Arsenate reductase is a bacterial enzyme that converts arsenate to arsenite. The site considered here spans several of its strands and the helical surface beside them, mixing hydrophobic side chains with polar and acidic ones.

Target sequence: MNVTLWHNPGCGSSKNALDYLRDKGIEPTIYLYLKEKPDAAVLTQILTQLKAKPSDILRPKEKLGEDLGLYAEGVPEETILAAMAANAKLIQRPVAITDKGAVIARPKTKIDEIL

The binder is a nanobody that meets this site mainly through its CDR2 and CDR3 loops.

Starting sequence: DVQLVESGGGLVQPGGSLRLSCAASGFTFSDYSMGWFRQAPGKEREFIGAISRSGSSAYYAISERGRFTISRDNSKNTLYLQMNSLRPEDTAVYYCAAGPGGGYSPNIGSFYNYWGQGTLVTVSS

Backbone model:
């Protein structure tokens, strides 16, 4: 079973999802999104797989998100998309991806929907 | 007309090395991430490795790490796979693939739009 995991090694939820996959005997390909810095085109593609809007994958309660005004009412989705493309740490993690689709693995058991 | 044409396959002894090439035409090669996959008889297609559009990032199947090196030359529209320390279980048809989204989901075959016809690698004494 092929899985790609958008992973942040410094994030507990991301490590939990990795451990969850390994406990099932699955070794995912790791995409280090903070290093790779996906642009708006890549983010648009993953949003399609997630069946989500940019605001659905914006990390909540981030100081940078507050400083950029991203949590205010009426912020356009394209503004949020551009912010995440410019600042990868604003992107919610982990993201798990298979041939069946993609999920935000919060909780980690959401991965079961795409296995 | 998009074409990906693999070459460099053949018969090699265990412990040997091969370098596979994939010549690309019909699209802007530098706009695409690229991948290598293989399929042994009676088995599912298996991910080998992928490389970003610029070549700055490469991904490998965990089982192949350290033996195989993926690279690209965007000036020649060519993708490469250097395979060292070959084993009989590496016997397969090797395919190159191209996809605009392959860089974000390197091992997910459905995110590659274009595929070559394959080149056979046989590892046998």
């Amino acid at each position: 079973m092929n899985v790609t995991l958008w992973h942040n090694p410094g994030c507990g939820s991301s490590k939990n999802a990795l451990d969850y996959l390994r406990d099932k005997g699955i070794e995912p390909t790791i995409y280090l999104y903070l290093k790779e810095k996906p642009d708006a085109a890549v983010l648009t593609q993953i949003l399609t797989q997630l069946k989500a809007k940019p605001s659905d994958i914006l990390r909540p309660k981030e100081k940078l998100g507050e400083d950029l005004g991203l949590y205010a009412e009426g912020v356009p989705e394209e503004t949020i998309l551009a912010a995440m493309a410019a600042n990868a740490k604003l992107i919610q993690r982990p993201v798990a991806i298979t041939d069946k689709g993609a999920v935000i693995a919060r909780p980690k058991t959401k991965i079961d929907e795409i296995l | 007309d998009v074409q990906l044409v693999e070459s460099g396959g053949g018969l090699v002894q265990p412990g040997g090395s091969l370098r596979l090439s994939c010549a690309a035409s019909g699209f802007t090669f530098s706009d695409y991430s690229m991948g290598w996959f293989r399929q042994a008889p009676g088995k599912e297609r298996e991910f080998i490795g992928a490389i970003s559009r610029s070549g700055s990032s490469a991904y490998y199947a965990i089982s192949e790490r350290g033996r195989f090196t993926i690279s690209r030359d965007n000036s020649k529209n060519t993708l490469y796979l250097q395979m060292n320390s070959l084993r009989p279980e590496d016997t397969a048809v090797y395919y190159c693939a191209a996809g605009p989204g392959g860089g974000y989901s390197p091992n997910i075959g459905s995110f590659y739009n274009y595929w070559g016809q394959g080149t056979l690698v046989t590892v046998s004494s």

All structures and changes in binding below come from computation, with nothing measured in the lab. Numbering runs sequentially along each chain and follows no antibody scheme. Each variant is built from the best design so far and compared with it.

## Variant 1: P100R

Problem: Does the P100R variant hold on to the target more tightly?

Solution: Seemingly not; its predicted grip loosens sharply. Pro100 in CDR3 only grazes the target's Gln45, yet with arginine the binder cannot be placed reliably. So light a contact does not explain the loss. The starting design stays.

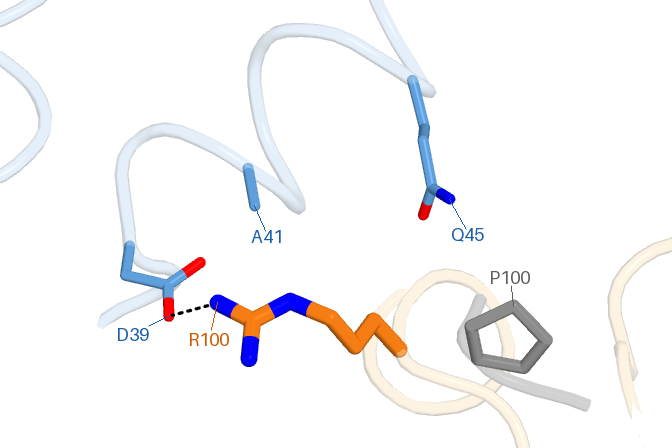
P100R near target Asp39, Ala41 and Gln45, with the old side chain in gray, the new one in orange and target residues in blue. Each close-up shows one of several predicted models, with close polar atoms joined by dashes; the text counts only contacts that most of the models share.

## Variant 2: Y59M and G101N

Problem: Is binding preserved with Y59M and G101N?

Solution: No, it is predicted to fall steeply, and no dependable complex emerges. Tyr59 in CDR2 rests against target Thr29 and Tyr31 and hydrogen-bonds to Glu36, while Gly101 in CDR3 skims target Gln45. Methionine lacks tyrosine's ring and hydroxyl, but either replacement could be responsible.

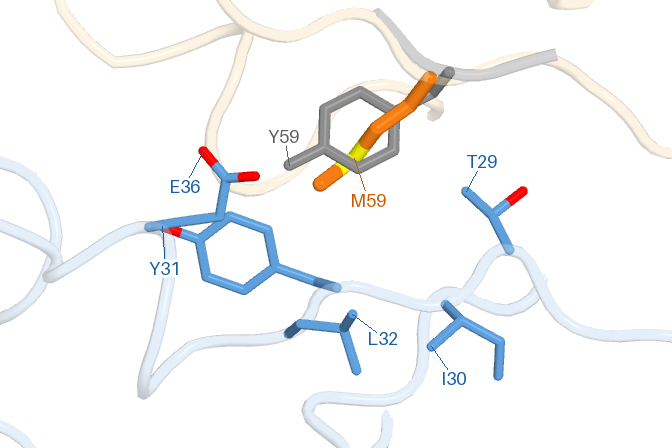
Y59M beside target Thr29, Tyr31 and Glu36.

## Variant 3: S57D

Problem: How does S57D affect binding?

Solution: Predicted binding is severely impaired. Ser57 in CDR2 hydrogen-bonds to the target's Glu36. The variant's position is uncertain, but aspartate would bring a negative charge up to that glutamate, making repulsion a likely cause.

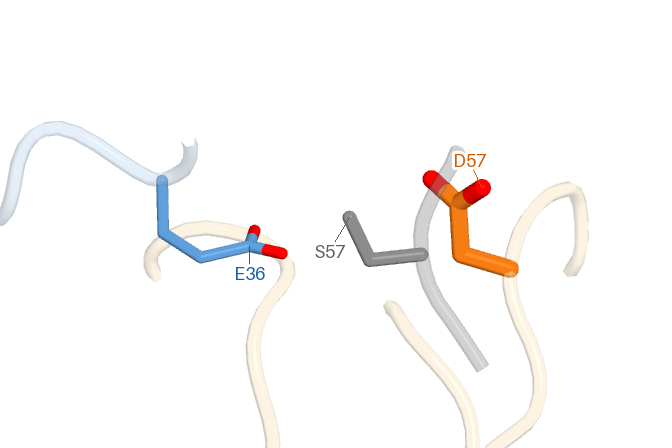
S57D beside target Glu36.

## Variant 4: F111M

Problem: Does the F111M variant grip more tightly?

Solution: Seemingly not; its modelled hold is far weaker. Phe111 in CDR3 lies against target Gln49 and Ile97, whereas methionine yields no trustworthy arrangement. Both are hydrophobic, so this patch may need the broad, rigid face of a ring.

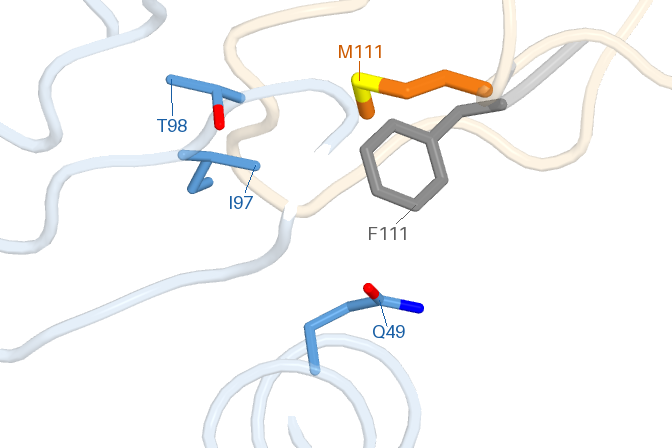
F111M laid onto the earlier design's pose, near target Gln49, Ile97 and Thr98.

## Variant 5: S105A and N107P

Problem: Does binding survive S105A and N107P together?

Solution: It is greatly reduced in the prediction, with no settled placement. In CDR3, Ser105 touches target Ile97, and Asn107 hydrogen-bonds to target Asn2, Val3, Thr4 and Thr29. Proline has neither a backbone NH nor a polar side chain, so it could break that network, though this pair does not separate the two effects.

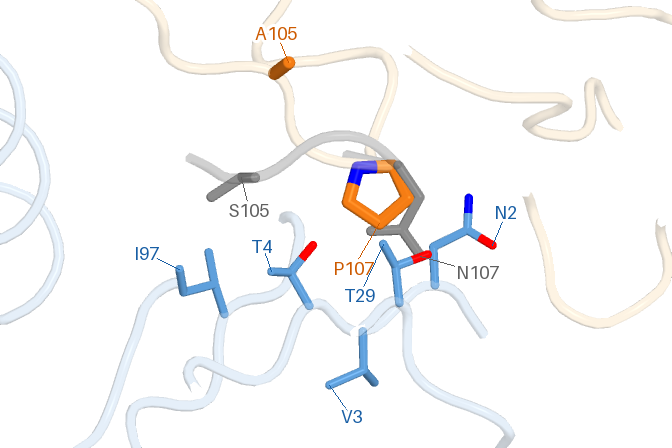
S105A and N107P laid onto the earlier design's pose, near target Asn2, Val3, Thr4, Thr29 and Ile97.

## Variant 6: Y104F

Problem: What does Y104F do to binding?

Solution: Predicted binding improves. Tyr104 in CDR3 sits among target Trp6, Tyr31, Val42, Gln45 and Ile46. Phenylalanine keeps the backbone hydrogen bond to Trp6 but trades Tyr31 and Val42 for target Gln49 and Ile97.

Nearby, binder Pro100 now presses against target Gln45, and binder Gly103 gains a backbone hydrogen bond to target Tyr31. Removing the hydroxyl may let the ring and loop settle differently. Y104F is carried forward.

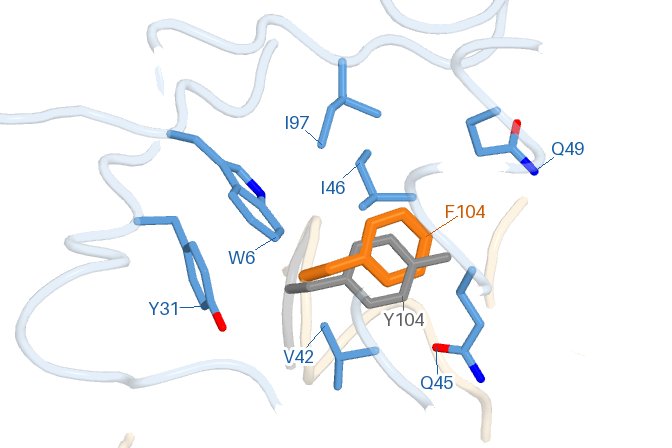
Y104F among target Trp6, Tyr31, Val42, Gln45, Ile46, Gln49 and Ile97.

## Variant 7: N107G

Problem: Does N107G tighten the binder's hold?

Solution: Seemingly not; the computed grip slackens greatly, leaving the complex unresolved. Glycine removes the amide with which binder Asn107 reaches the target's Val3 backbone, Thr4 and Thr29. Losing those hydrogen bonds probably frees the loop from the strands.

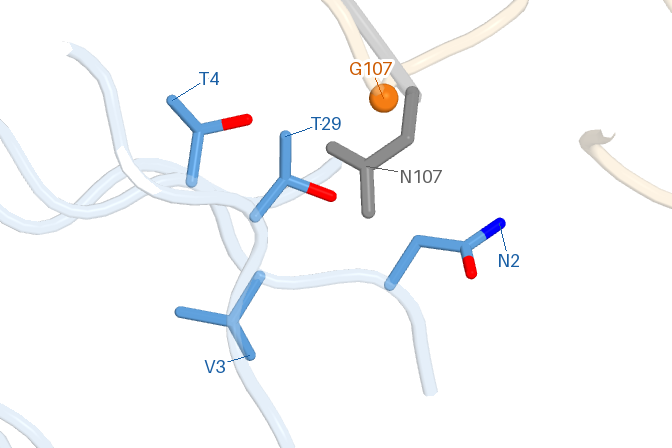
N107G beside target Asn2, Val3, Thr4 and Thr29.

## Variant 8: S105A

Problem: Is binding preserved with S105A alone?

Solution: Preserved and improved, the prediction says. Binder Ala105 touches target Thr4 and Ile97, just as serine does in the best design so far, while binder Phe104 loses contact with target Gln49 and Ile97. The contacts offer no clear explanation, though a methyl group may suit Ile97 better than a hydroxyl does.

S105A is carried forward. The result also points to N107P as the likely trouble in variant 5.

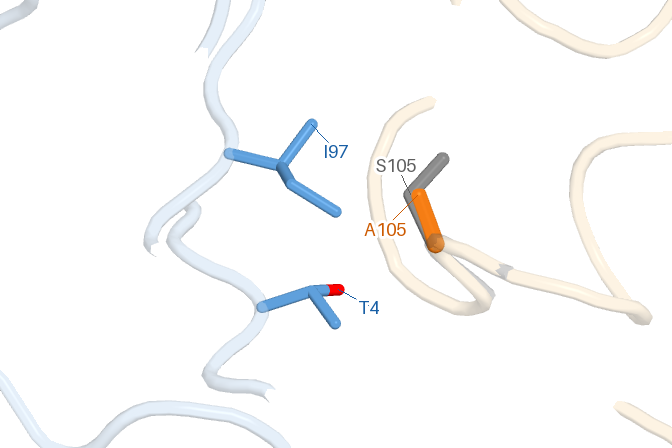
S105A beside target Thr4 and Ile97.

## Variant 9: I108N

Problem: What is the binding outcome of I108N?

Solution: Modelled binding is badly impaired. Ile108 in CDR3 nestles against target Asn2, Val3, Thr98 and Asp99, while asparagine gives no credible fit. Although most of those neighbours are polar, their carbon atoms probably offer a surface better suited to a hydrophobic side chain.

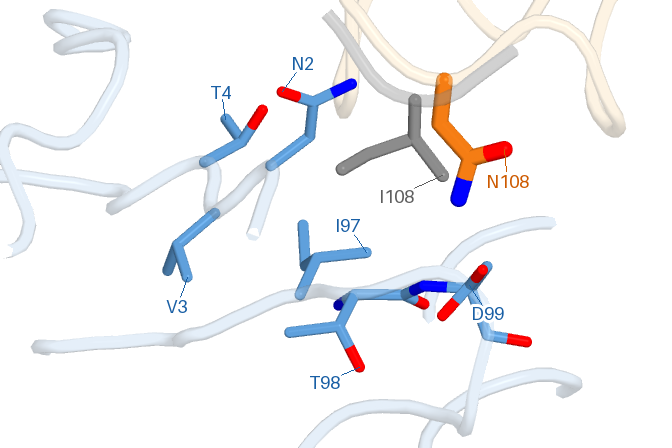
I108N among target Asn2, Val3, Thr98 and Asp99.

## Variant 10: P106M

Problem: Does the P106M variant hold on more firmly?

Solution: Seemingly not; its predicted hold is much looser, and its placement is unclear. Pro106 in CDR3 sits against target Thr4 and Thr29. Its compact ring may also shape the backbone for its neighbours, which a long, flexible methionine would do poorly.

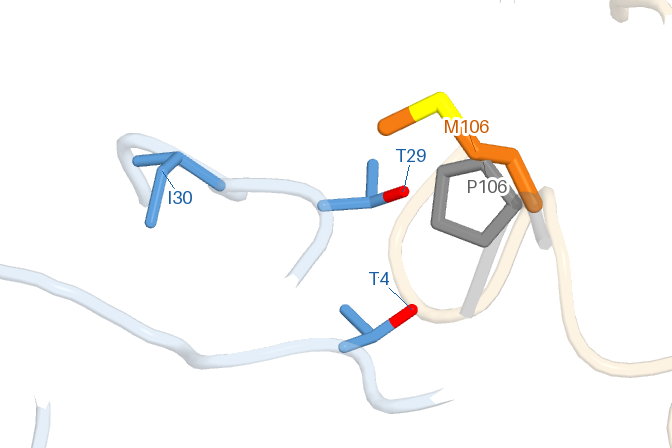
P106M beside target Thr4, Thr29 and Ile30.

## Variant 11: N107V

Problem: Is binding maintained with N107V?

Solution: No, computed binding drops heavily, without a reliable bound structure. Valine is close to binder Asn107 in size, but its side chain cannot hydrogen-bond to target Val3, Thr4 or Thr29. Together with the glycine result, this suggests the polar amide is what matters.

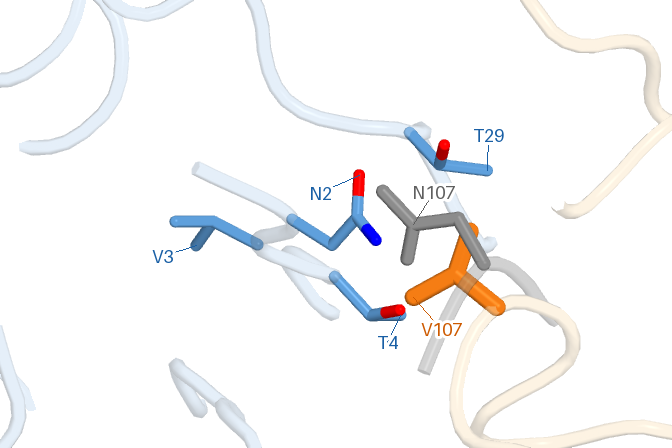
N107V beside target Asn2, Val3, Thr4 and Thr29.

## Variant 12: P100L and F104Y

Problem: How does binding respond to P100L with F104Y?

Solution: It is predicted to improve. Binder Leu100 only brushes target Gln45, where proline sits closer. The restored Tyr104 regains target Tyr31 and Val42 and keeps Trp6, Gln45 and Ile46, while binder Gly103 loses its hydrogen bond to Tyr31.

Since phenylalanine is favored in variant 6, the preferred ring may depend on the surrounding loop, or leucine may outweigh a cost of tyrosine. Neither replacement is isolated here, and both are carried forward.

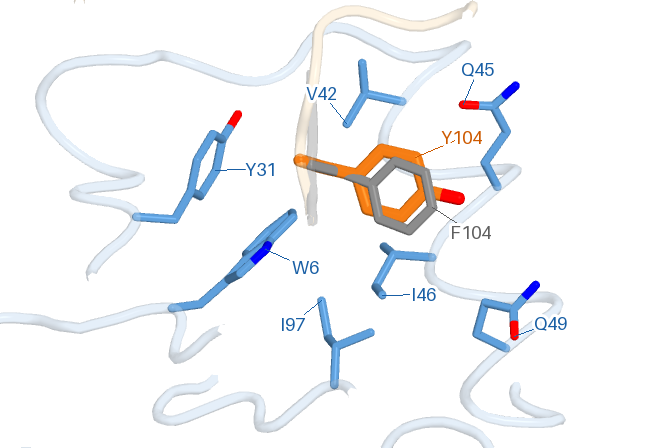
F104Y among target Trp6, Tyr31, Val42, Gln45 and Ile46.

## Variant 13: G101R and N107G

Problem: Do G101R and N107G strengthen the grip?

Solution: Seemingly not; the modelled grip weakens drastically, and the new contacts cannot be assigned. Binder Gly101 lies at the fringe of target Val42 and Gln45. Removing binder Asn107 is already costly alone, so arginine's share is unknown.

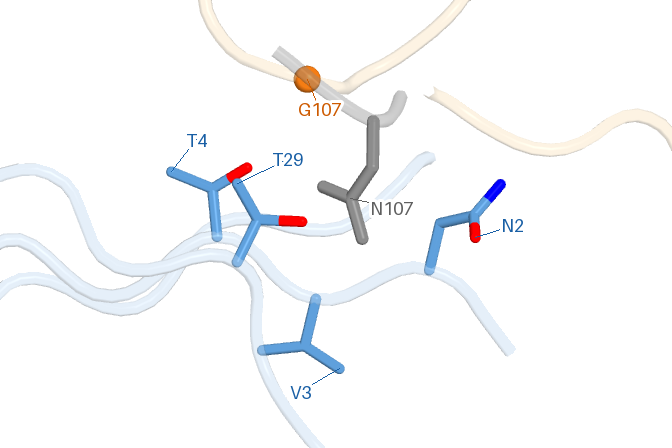
N107G, from the pair with G101R, near target Asn2, Val3, Thr4 and Thr29.

## Variant 14: G101N and N107G

Problem: Is binding preserved with G101N and N107G?

Solution: No, it is predicted to be far weaker. Binder Asn101 gains close contact and a hydrogen bond with target Gln45, but binder Gly107 hardly reaches target Asn2, Thr4 and Thr29. The salt bridge from binder Arg53 to target Asp39 also disappears. The new bond apparently cannot make up for these losses.

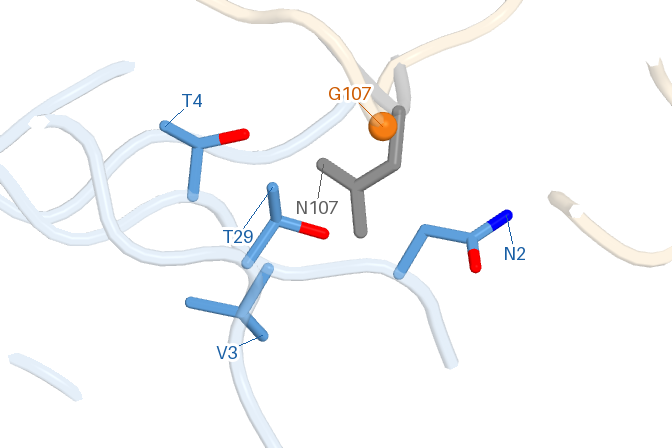
N107G, from the pair with G101N, near target Asn2, Val3, Thr4 and Thr29.

## Variant 15: Y104H and F111V

Problem: What happens to binding with Y104H and F111V?

Solution: Predicted binding is strongly impaired, with no convincing complex. Histidine offers a smaller, more polar ring to the patch around target Trp6 and Ile46, and valine removes the ring facing target Gln49 and Ile97. Either or both may leave hydrophobic surface poorly covered.

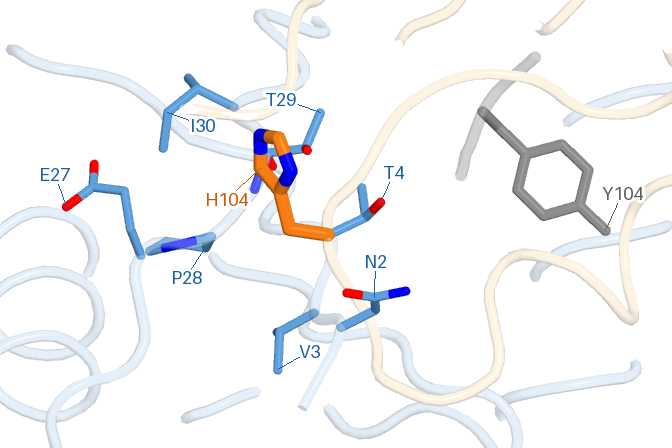
Y104H laid onto the earlier design's pose, with target residues including Asn2, Thr4, Glu27 and Thr29.

## Variant 16: R53K

Problem: Does the R53K variant cling more tightly?

Solution: Seemingly not; its computed hold is far poorer and its position doubtful. Arg53 in CDR2 forms a salt bridge with target Asp39. Lysine keeps the charge, so arginine's longer reach or flat, forked tip probably matters too.

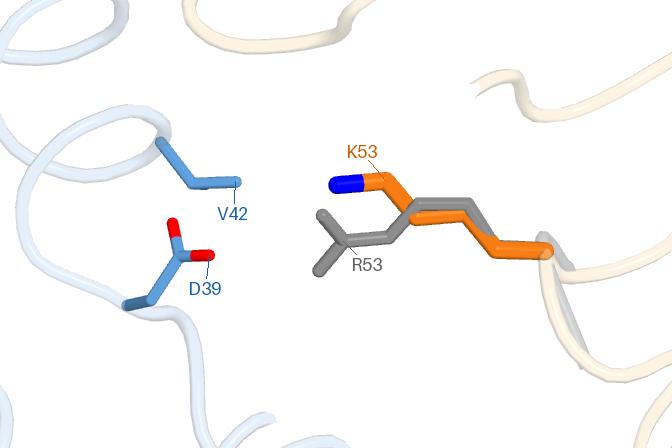
R53K laid onto the earlier design's pose, near target Asp39 and Val42.

## Variant 17: I108T

Problem: Is binding retained with I108T?

Solution: No, predicted binding falls a long way, and no clear fit is found. Threonine branches like binder Ile108 but is smaller and polar. As with asparagine, the patch around target Val3 and Thr98 seems to miss the hydrophobic bulk.

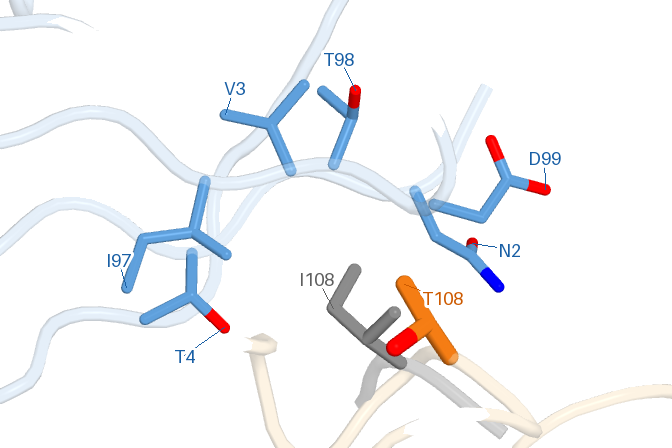
I108T laid onto the earlier design's pose, near target Asn2, Val3, Thr98 and Asp99.

## Variant 18: G101D

Problem: How does G101D affect binding?

Solution: Predicted binding is essentially unchanged. Like glycine, binder Asp101 makes only glancing contact with target Val42 and Gln45, so the added charge seems to have little to engage. The replacement is not carried forward.

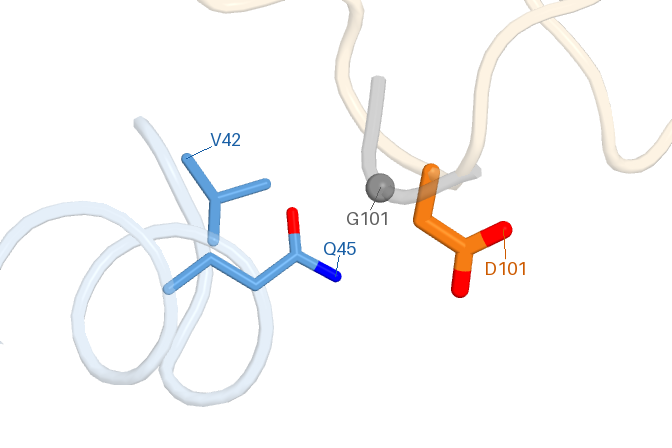
G101D beside target Val42 and Gln45.

## What this target wants

The best design overall is variant 12, which differs from the start by P100L and S105A. It is predicted to bind far better than the start, with moderate confidence in the modelled interface.

Final sequence: DVQLVESGGGLVQPGGSLRLSCAASGFTFSDYSMGWFRQAPGKEREFIGAISRSGSSAYYAISERGRFTISRDNSKNTLYLQMNSLRPEDTAVYYCAAGLGGGYAPNIGSFYNYWGQGTLVTVSS

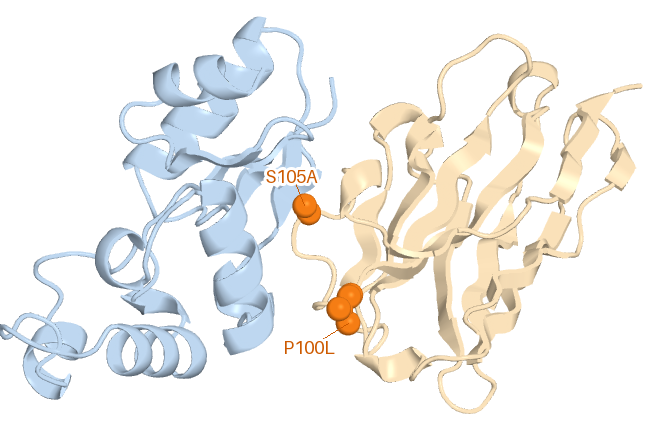
The final complex, with the target in pale blue, the binder in pale orange and the side chains changed by P100L and S105A as orange spheres.

The predictions favor a largely hydrophobic CDR3 around a polar anchor, Asn107, which hydrogen-bonds to the target's strands. On the binder, that means tyrosine or phenylalanine at 104, a small alanine at 105, a compact proline at 106, a hydrophobic isoleucine at 108 and an aromatic ring at 111. Leu100 does well alongside Tyr104, and the peripheral position 101 accepts glycine or aspartate.

In CDR2, they favor partners for the target's acids: binder Arg53 for Asp39, and the hydroxyl of binder Ser57, probably with that of Tyr59, for Glu36.

They disfavor an acid at binder position 57, arginine at 100, polar side chains at 108 and any tested loss of Asn107. Keeping only the general character of a side chain can also fall short, as with lysine at 53 or methionine at 106 or 111.